The starting design is a nanobody directed at a DUF669 domain-containing protein from Negativicoccus succinicivorans. All structures and binding outcomes described here are computed predictions, not measurements.

Target sequence: MEQAANWKQFANTPNGEQQVRELGWGDEITQDSNNFDPFENGIYMFTVKEYEKTRTRGNEKFPPCNMAKLTLELSDGQRNVRAFDNLVLRNDLEWKIGQFFLSLGMKKENERARIDFDGAIGKSGYVKVEKKAYTNRDGQTRWRNEITRYLAPNDKELLAFVKAAADNTNPPF

Starting design: QLQLVESGGGLVQAGGSMRLSCAASRNDFGYLMGWHRQAPGKQRELVAKINLIVAEYADSVKGRFTISRDNTKNTVYLQMNSLKVEDTAVYYCAAVHIFSYEAYWGQGTQVTVSS

This is the structural model for those sequences.
């Protein structure tokens, strides 16, 4: 009784999701589609959903090395879109790994941090993405979000983005 | 819908300290959180705000007030030190969703600083 009768409370449990409620058998509806389209270029929240340990193929300059294949959930507070990113575990590319952990609050700027992808699962931060076209096996144009930058909490572009939200409240924030 | 509940207000002597708390009804990820105040006969003014860990303060409170955020408790705090009679006001917790610009306000808590 309690869990079934408290649908409103249950619908408010997941973080970052919009209001979810049960519809009555006679309710009016407006929507007739679900939006899974990639986000336009911009800043979004992300949550680390999972990662896979794998390896790069290697080339003339660099032998195969460890790589984390990330599955991320992007959000603008209204809808969620999956995105993927690879973090190559090579010391000349550690800056991107550092940027990733910094964005999650698992690293402090200019300080040493231990790589910990298990600890990153379920963590959230902010990310800059682009909408990119690709051609699938059938020759059709498709679109995806690509990560261009993980954002530190004090990132100037992120702070400007937050300021815009603050400036558009009544009273201004 | 986000709900904000302030606590910790009351009467304090000038030079004293007080800590305000604002509990959010759910995780406040994606919200800019902050404190505003309104003294009698004055317009409501920003006191402090914080996005994740980056805080900003009104000039009148810099060095005396500290805003902090405990995401594990969905709570934002305002530590007020070296209080002045001029700090007497109703203090409001507020949040704005940084994507939708939707804003939420608490009902306010009275802070009275006596000389």

Numbering runs sequentially along each chain and follows no antibody scheme. In the binder's CDR3, F99 lies against target Y44, M45, D76 and F161, while V96, I98 and Y101 line the target helix around A165. Binder F29 in CDR1 meets target M45 and S124, and binder L52 and I53 in CDR2 meet target Y126 and P153. The target's last residue, F173, nestles among binder L32, H36, L46, K49, A94 and V96. Each variant is built on and compared with the template, the best design so far.

Would a variant with L32S, L52N and F99H outcompete the starting design for the target? No, it is predicted to lose by a wide margin. All three positions become more polar, including L32, which rests on target V162, A166 and F173. The variant has no reliable modelled placement. Lost hydrophobic packing is a likely cause, though no single change can be blamed.

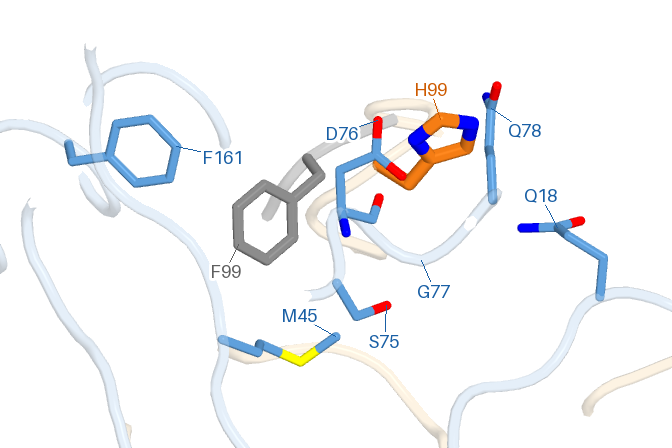
F99H overlaid on the template's pose, with the old side chain gray, the new one orange and target residues including M45, D76 and F161 blue. Here and below, any dashes link polar atoms that lie close in one sampled model; a bond that most other predictions lack is treated as absent in the text.

True or false: L32E would cost the binder some of its binding. True, and the predicted loss is large. Leucine reaches target V162, A166 and F173, whereas glutamate keeps only V162, and binder W105 also parts from target P171. A negative charge probably fits poorly among these nonpolar side chains.

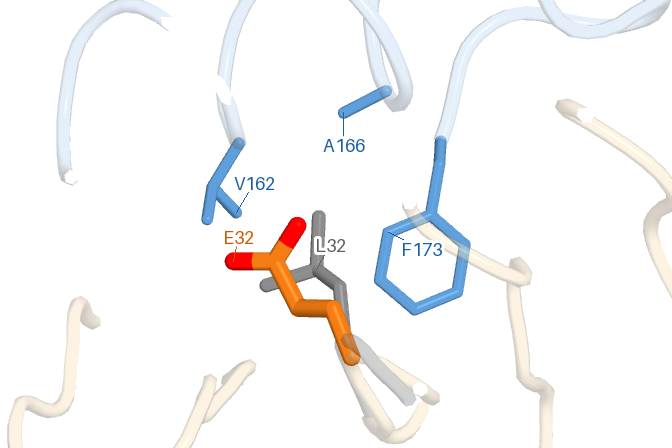
L32E beside target V162, A166 and F173.

Do F29S, A94V and F99H together strengthen or weaken the complex? They are predicted to weaken it greatly. The variant replaces both phenylalanines that meet target M45 and enlarges a small residue next to target F173. Either lost packing or crowding could be responsible, but its position on the target is too uncertain to tell.

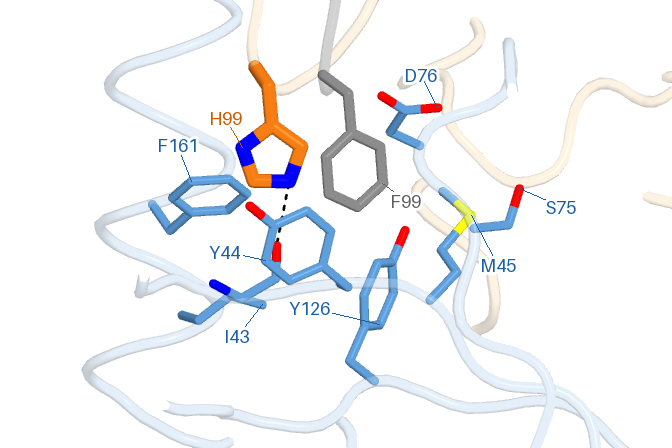
F99H among target residues including Y44, M45, Y126 and F161.

Would a variant with G30N, Y101G and E102K outcompete the template? No, it is expected to lose. N30 picks up target G77, but removing the tyrosine at 101 gives up packing against target A165 and N168, and binder I98 loses A165 too. Position 102 makes no lasting contact with either charge. The cost cannot be assigned to one change.

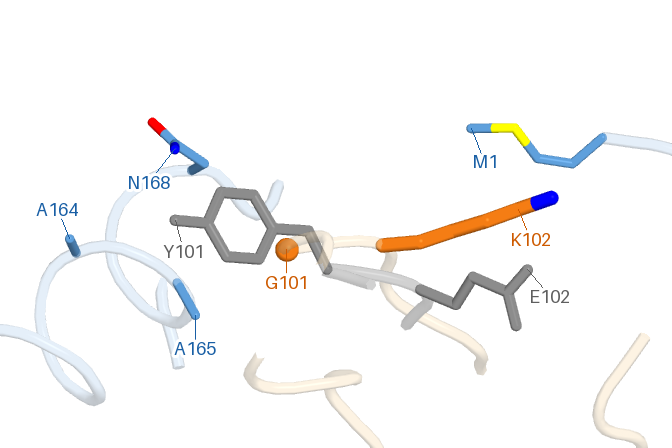
Y101G and E102K with target M1, A164, A165 and N168.

True or false: N27I, A94P and A95Y would reduce binding. True, predicted binding falls sharply. In the template, N27 grazes target N15, while A94 lies against target F173 and A95 just reaches it. No dependable arrangement emerges for the variant. Proline, which lacks a backbone NH, and bulky tyrosine may disturb the base of CDR3.

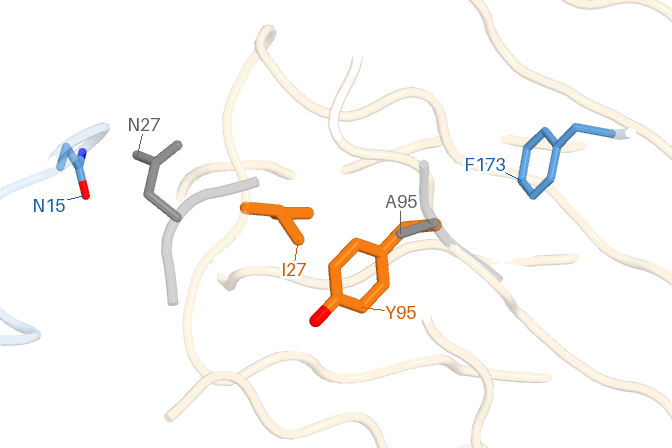
N27I and A95Y overlaid on the template's pose, with target N15 and F173.

Do D28I, G30N and Y101G strengthen or weaken the complex? They are predicted to strengthen it greatly, and all three pass into the new template. Where glycine only brushes target M45 and Y126, N30 hydrogen-bonds to Y126. Binder H36 gains target P171 and binder V96 gains target A166, although G101 keeps only a faint touch on target A165 and I98 loses it.

The earlier variant with G30N and Y101G fares worse, so the difference lies in adding D28I, keeping E102, or both. Neither position contacts the target steadily, so any effect is presumably indirect, perhaps through loop shape or charge.

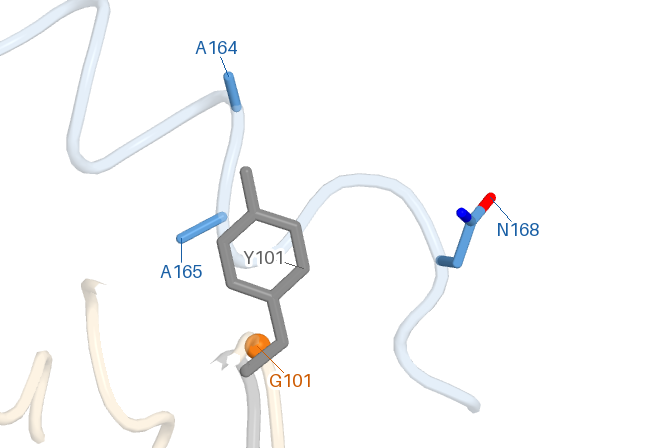
Y101G beside target A164, A165 and N168.

Would the G34E variant outcompete this new template? No, it is predicted to fall far behind. G34 sits at the edge of contact with target F173, and the glutamate variant cannot be placed with confidence. Having no side chain, glycine may leave room that the target's ring needs.

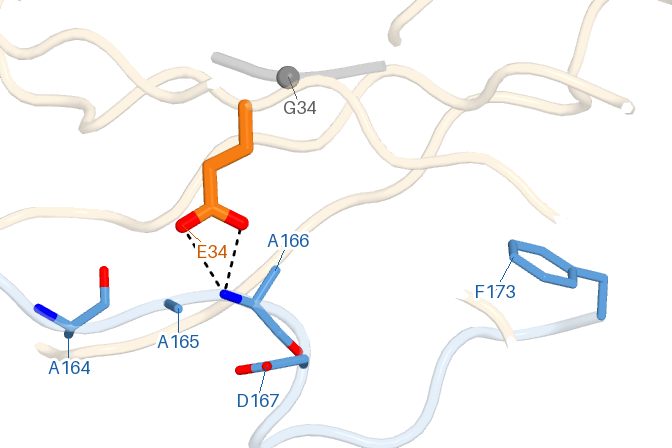
G34E with target A164 through D167 and F173.

True or false: F99V would cost the binder some binding. True, the computed loss is large. In this template F99 spans target Y44, M45, D76, Y126 and F161, and with valine no clear binding mode appears. A short, branched side chain probably cannot cover the same surface, hydrophobic though it is.

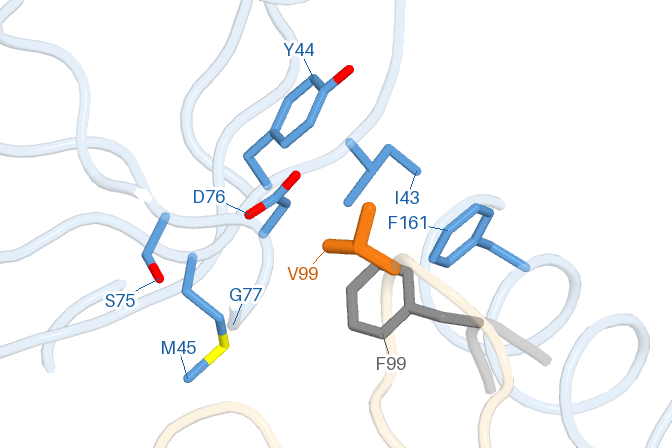
F99V near target residues including Y44, M45, D76 and F161.

Does G34I strengthen or weaken the complex? It weakens the modelled complex severely and leaves its geometry uncertain. Both a nonpolar and a charged replacement fare badly beside target F173, which suggests that the trouble is bulk, or a backbone that needs glycine.

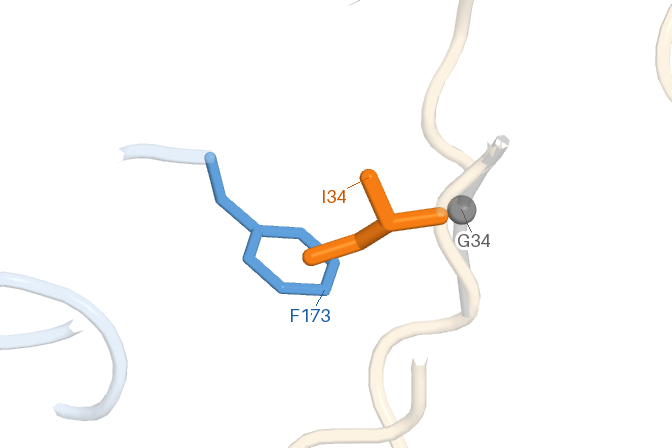
G34I overlaid on the template's pose, next to target F173.

Would the I98M variant outcompete the template? No, it is expected to lose heavily. Methionine keeps isoleucine's contacts with target Y126 and V162 but drops F161, and binder V96 slips off target A166. The stiffer, branched isoleucine seems to fit this helix better than a flexible chain of similar size.

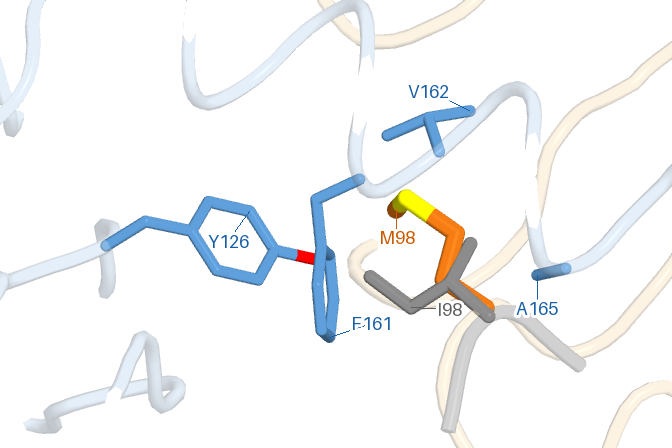
I98M with target Y126, F161, V162 and A165.

True or false: I53Y, F99W and G101Q would reduce binding. True, and by a lot in the prediction. The side chains grow at 53 beside target P153, at 99 against target M45 and F161, and at 101 near target A165. Crowding is plausible, but there is no trustworthy structure to show where.

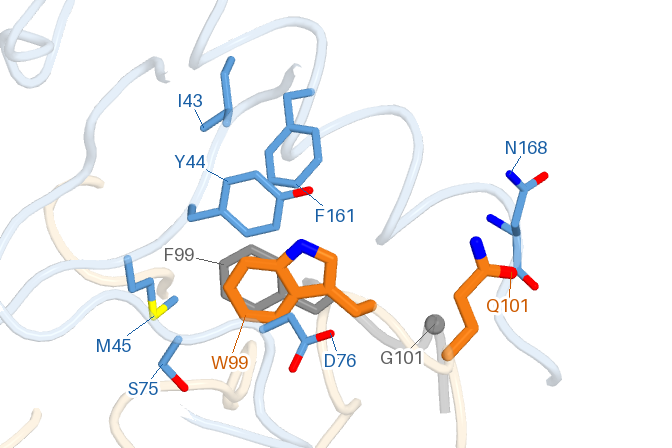
F99W and G101Q with target residues including Y44, M45, F161 and N168.

Do N51Q, V54K and F99L strengthen or weaken the complex? They are predicted to weaken it greatly, and the new contacts are uncertain. N51 has only glancing contacts to lose, but V54K puts a charge where valine meets target N154 and L159, and F99L removes the ring from target M45 and F161. Either could contribute.

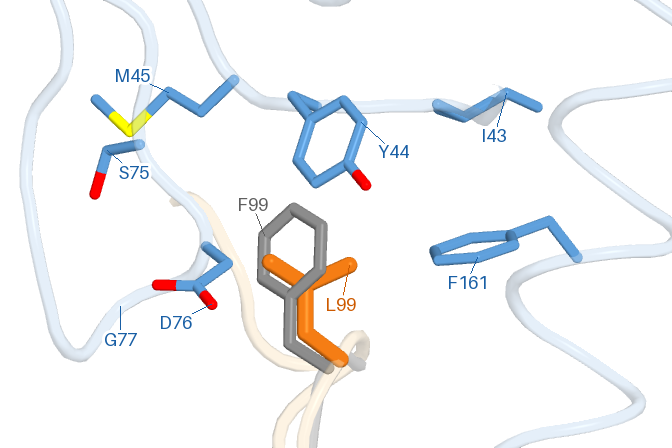
F99L overlaid on the template's pose, near target Y44, M45, D76 and F161.

Would a variant with F29W, F99Y and G101E outcompete the template? No, its predicted binding is far poorer, with no settled placement. Template F29 lies along target M45, S124, G125 and Y126, and its backbone hydrogen-bonds to Y126. Larger rings at 29 and 99 may not fit, though the new charge near target A165 could also matter.

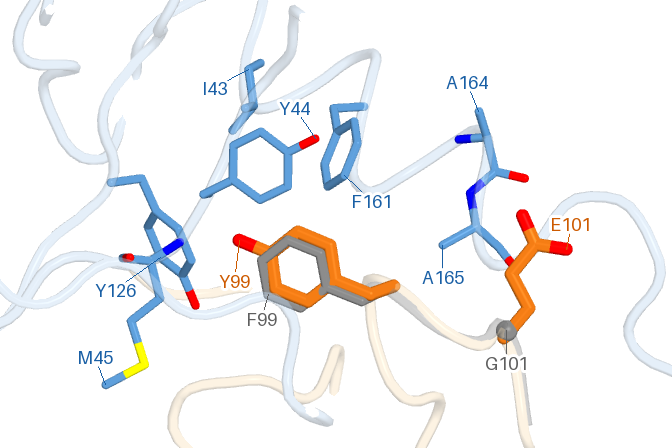
F99Y and G101E overlaid on the template's pose, near target M45, Y126, F161 and A165.

True or false: F99R would cost the binder some binding. True, a large loss is predicted. Target D76 might seem a partner for arginine, but no convincing complex forms. The other target residues around F99, namely Y44, M45, Y126 and F161, are aromatic or nonpolar and probably favor an uncharged ring.

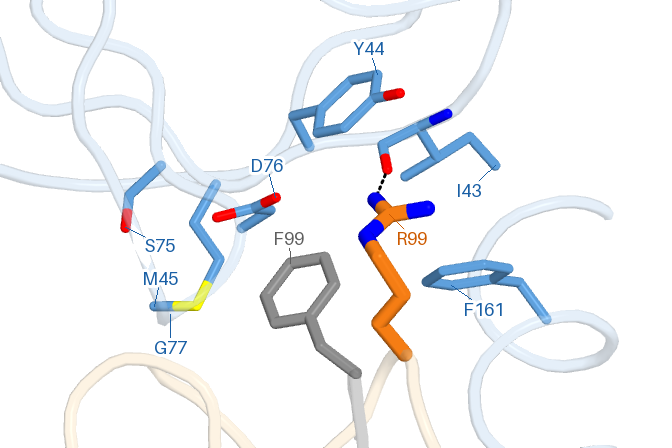
F99R with target residues including Y44, M45, D76 and F161.

Does N51F strengthen or weaken the complex? It strengthens the modelled complex and joins the template. Asparagine only skims target P153, L159 and V162, whereas phenylalanine settles against Y126, L158 and V162. The ring appears to fill a hydrophobic space between the target's strand and helix.

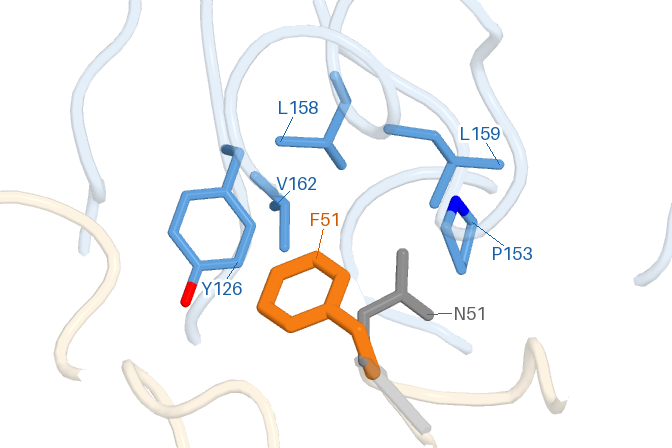
N51F among target Y126, P153, L158, L159 and V162.

Would the G101I variant outcompete the updated template? Plausibly not, as the two are predicted to be evenly matched. Isoleucine lies against target A165 and N168, and binder V96 and A103 gain target A165 and T169, respectively. However, binder H36 loses a hydrogen bond to the backbone of target P172, and binder R44 and L46 release target P171 and F173. The gains and losses may cancel.

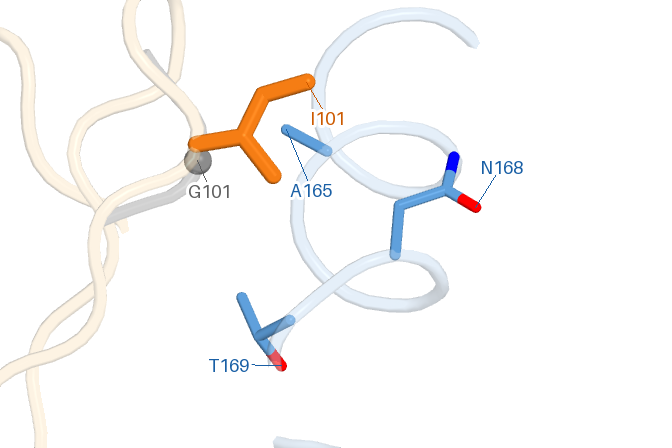
G101I beside target A165, N168 and T169.

True or false: N27D would reduce binding. False, predicted binding stays about the same, and the template keeps N27. Asparagine rests against target N15, while aspartate finds no steady partner, so this loop contact seems to contribute little.

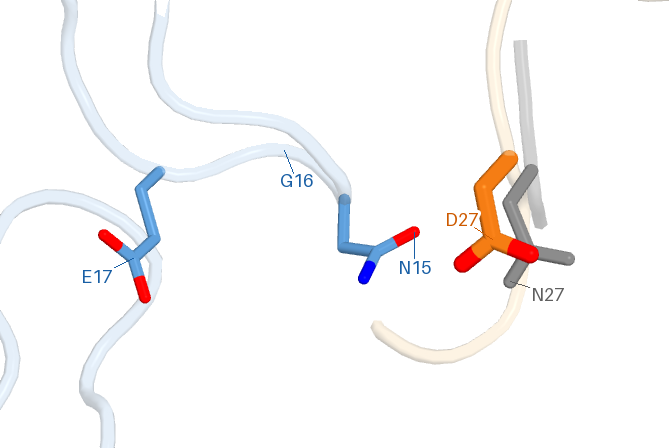
N27D with target N15, G16 and E17.

Do F29Y, L52I and A95P strengthen or weaken the complex? They are predicted to weaken it. Y29 adds a hydrogen bond to the backbone of target S124 but loses G125, I52 keeps target Y126 and P153, and P95 gives up a light touch on target F173. Binder A103 gains target T169, and binder W105 bonds to the backbone of target N170. Meanwhile, binder H36 and K49 lose their hydrogen bonds to the backbone of target P172 and F173. A shifted hold on the target's tail may explain the decline, though no change is tested alone.

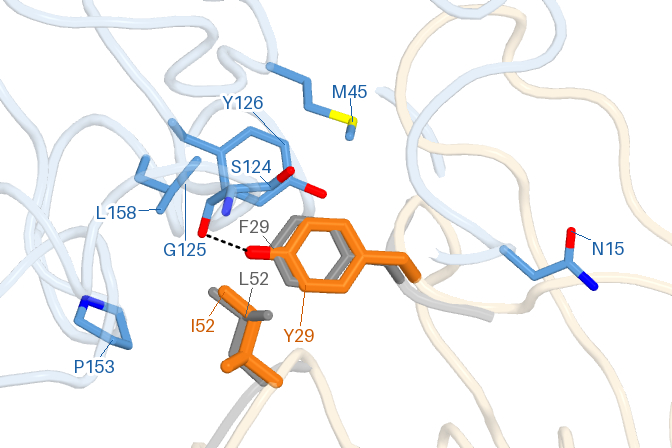
F29Y and L52I with target residues including M45, S124, Y126 and P153.

The best design overall carries D28I, G30N, N51F and Y101G. It is predicted to bind far better than the starting design, and its interface is modelled with confidence.

Its sequence is: QLQLVESGGGLVQAGGSMRLSCAASRNIFNYLMGWHRQAPGKQRELVAKIFLIVAEYADSVKGRFTISRDNTKNTVYLQMNSLKVEDTAVYYCAAVHIFSGEAYWGQGTQVTVSS

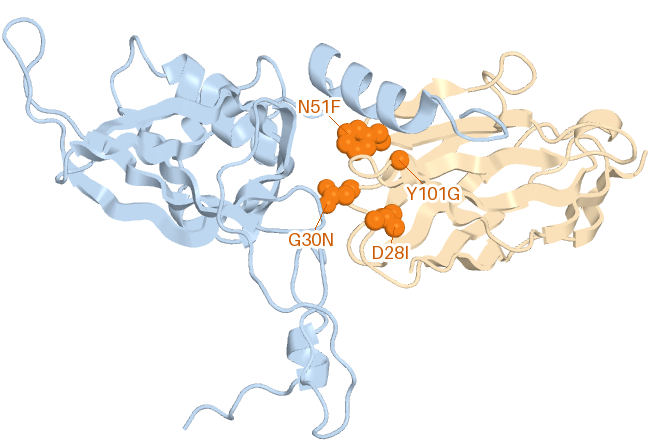
The whole final complex, with the target pale blue, the binder pale orange and side chains that differ from the start as orange spheres.

What does this target want from a binder? The predictions favor closely fitted hydrophobic side chains over target M45, Y126 and the neighboring helix. On the binder, single changes support phenylalanine at 99 and 51, isoleucine at 98 and leucine at 32. The favored CDR1 also has I28, F29 and N30, the latter two hydrogen-bonding to target Y126, though their separate contributions are unknown. For the target's tail, the predictions favor a pocket around F173 lined by binder L32, L46, A94 and V96, with glycine at 34 and with H36 and K49 holding the target's backbone.

Binder position 27 accepts asparagine or aspartate, and 101 accepts glycine or isoleucine. The predictions argue against glutamate at 32, bulk at 34, methionine at 98 and a small or charged side chain at 99, where every variant that gives up phenylalanine fares far worse.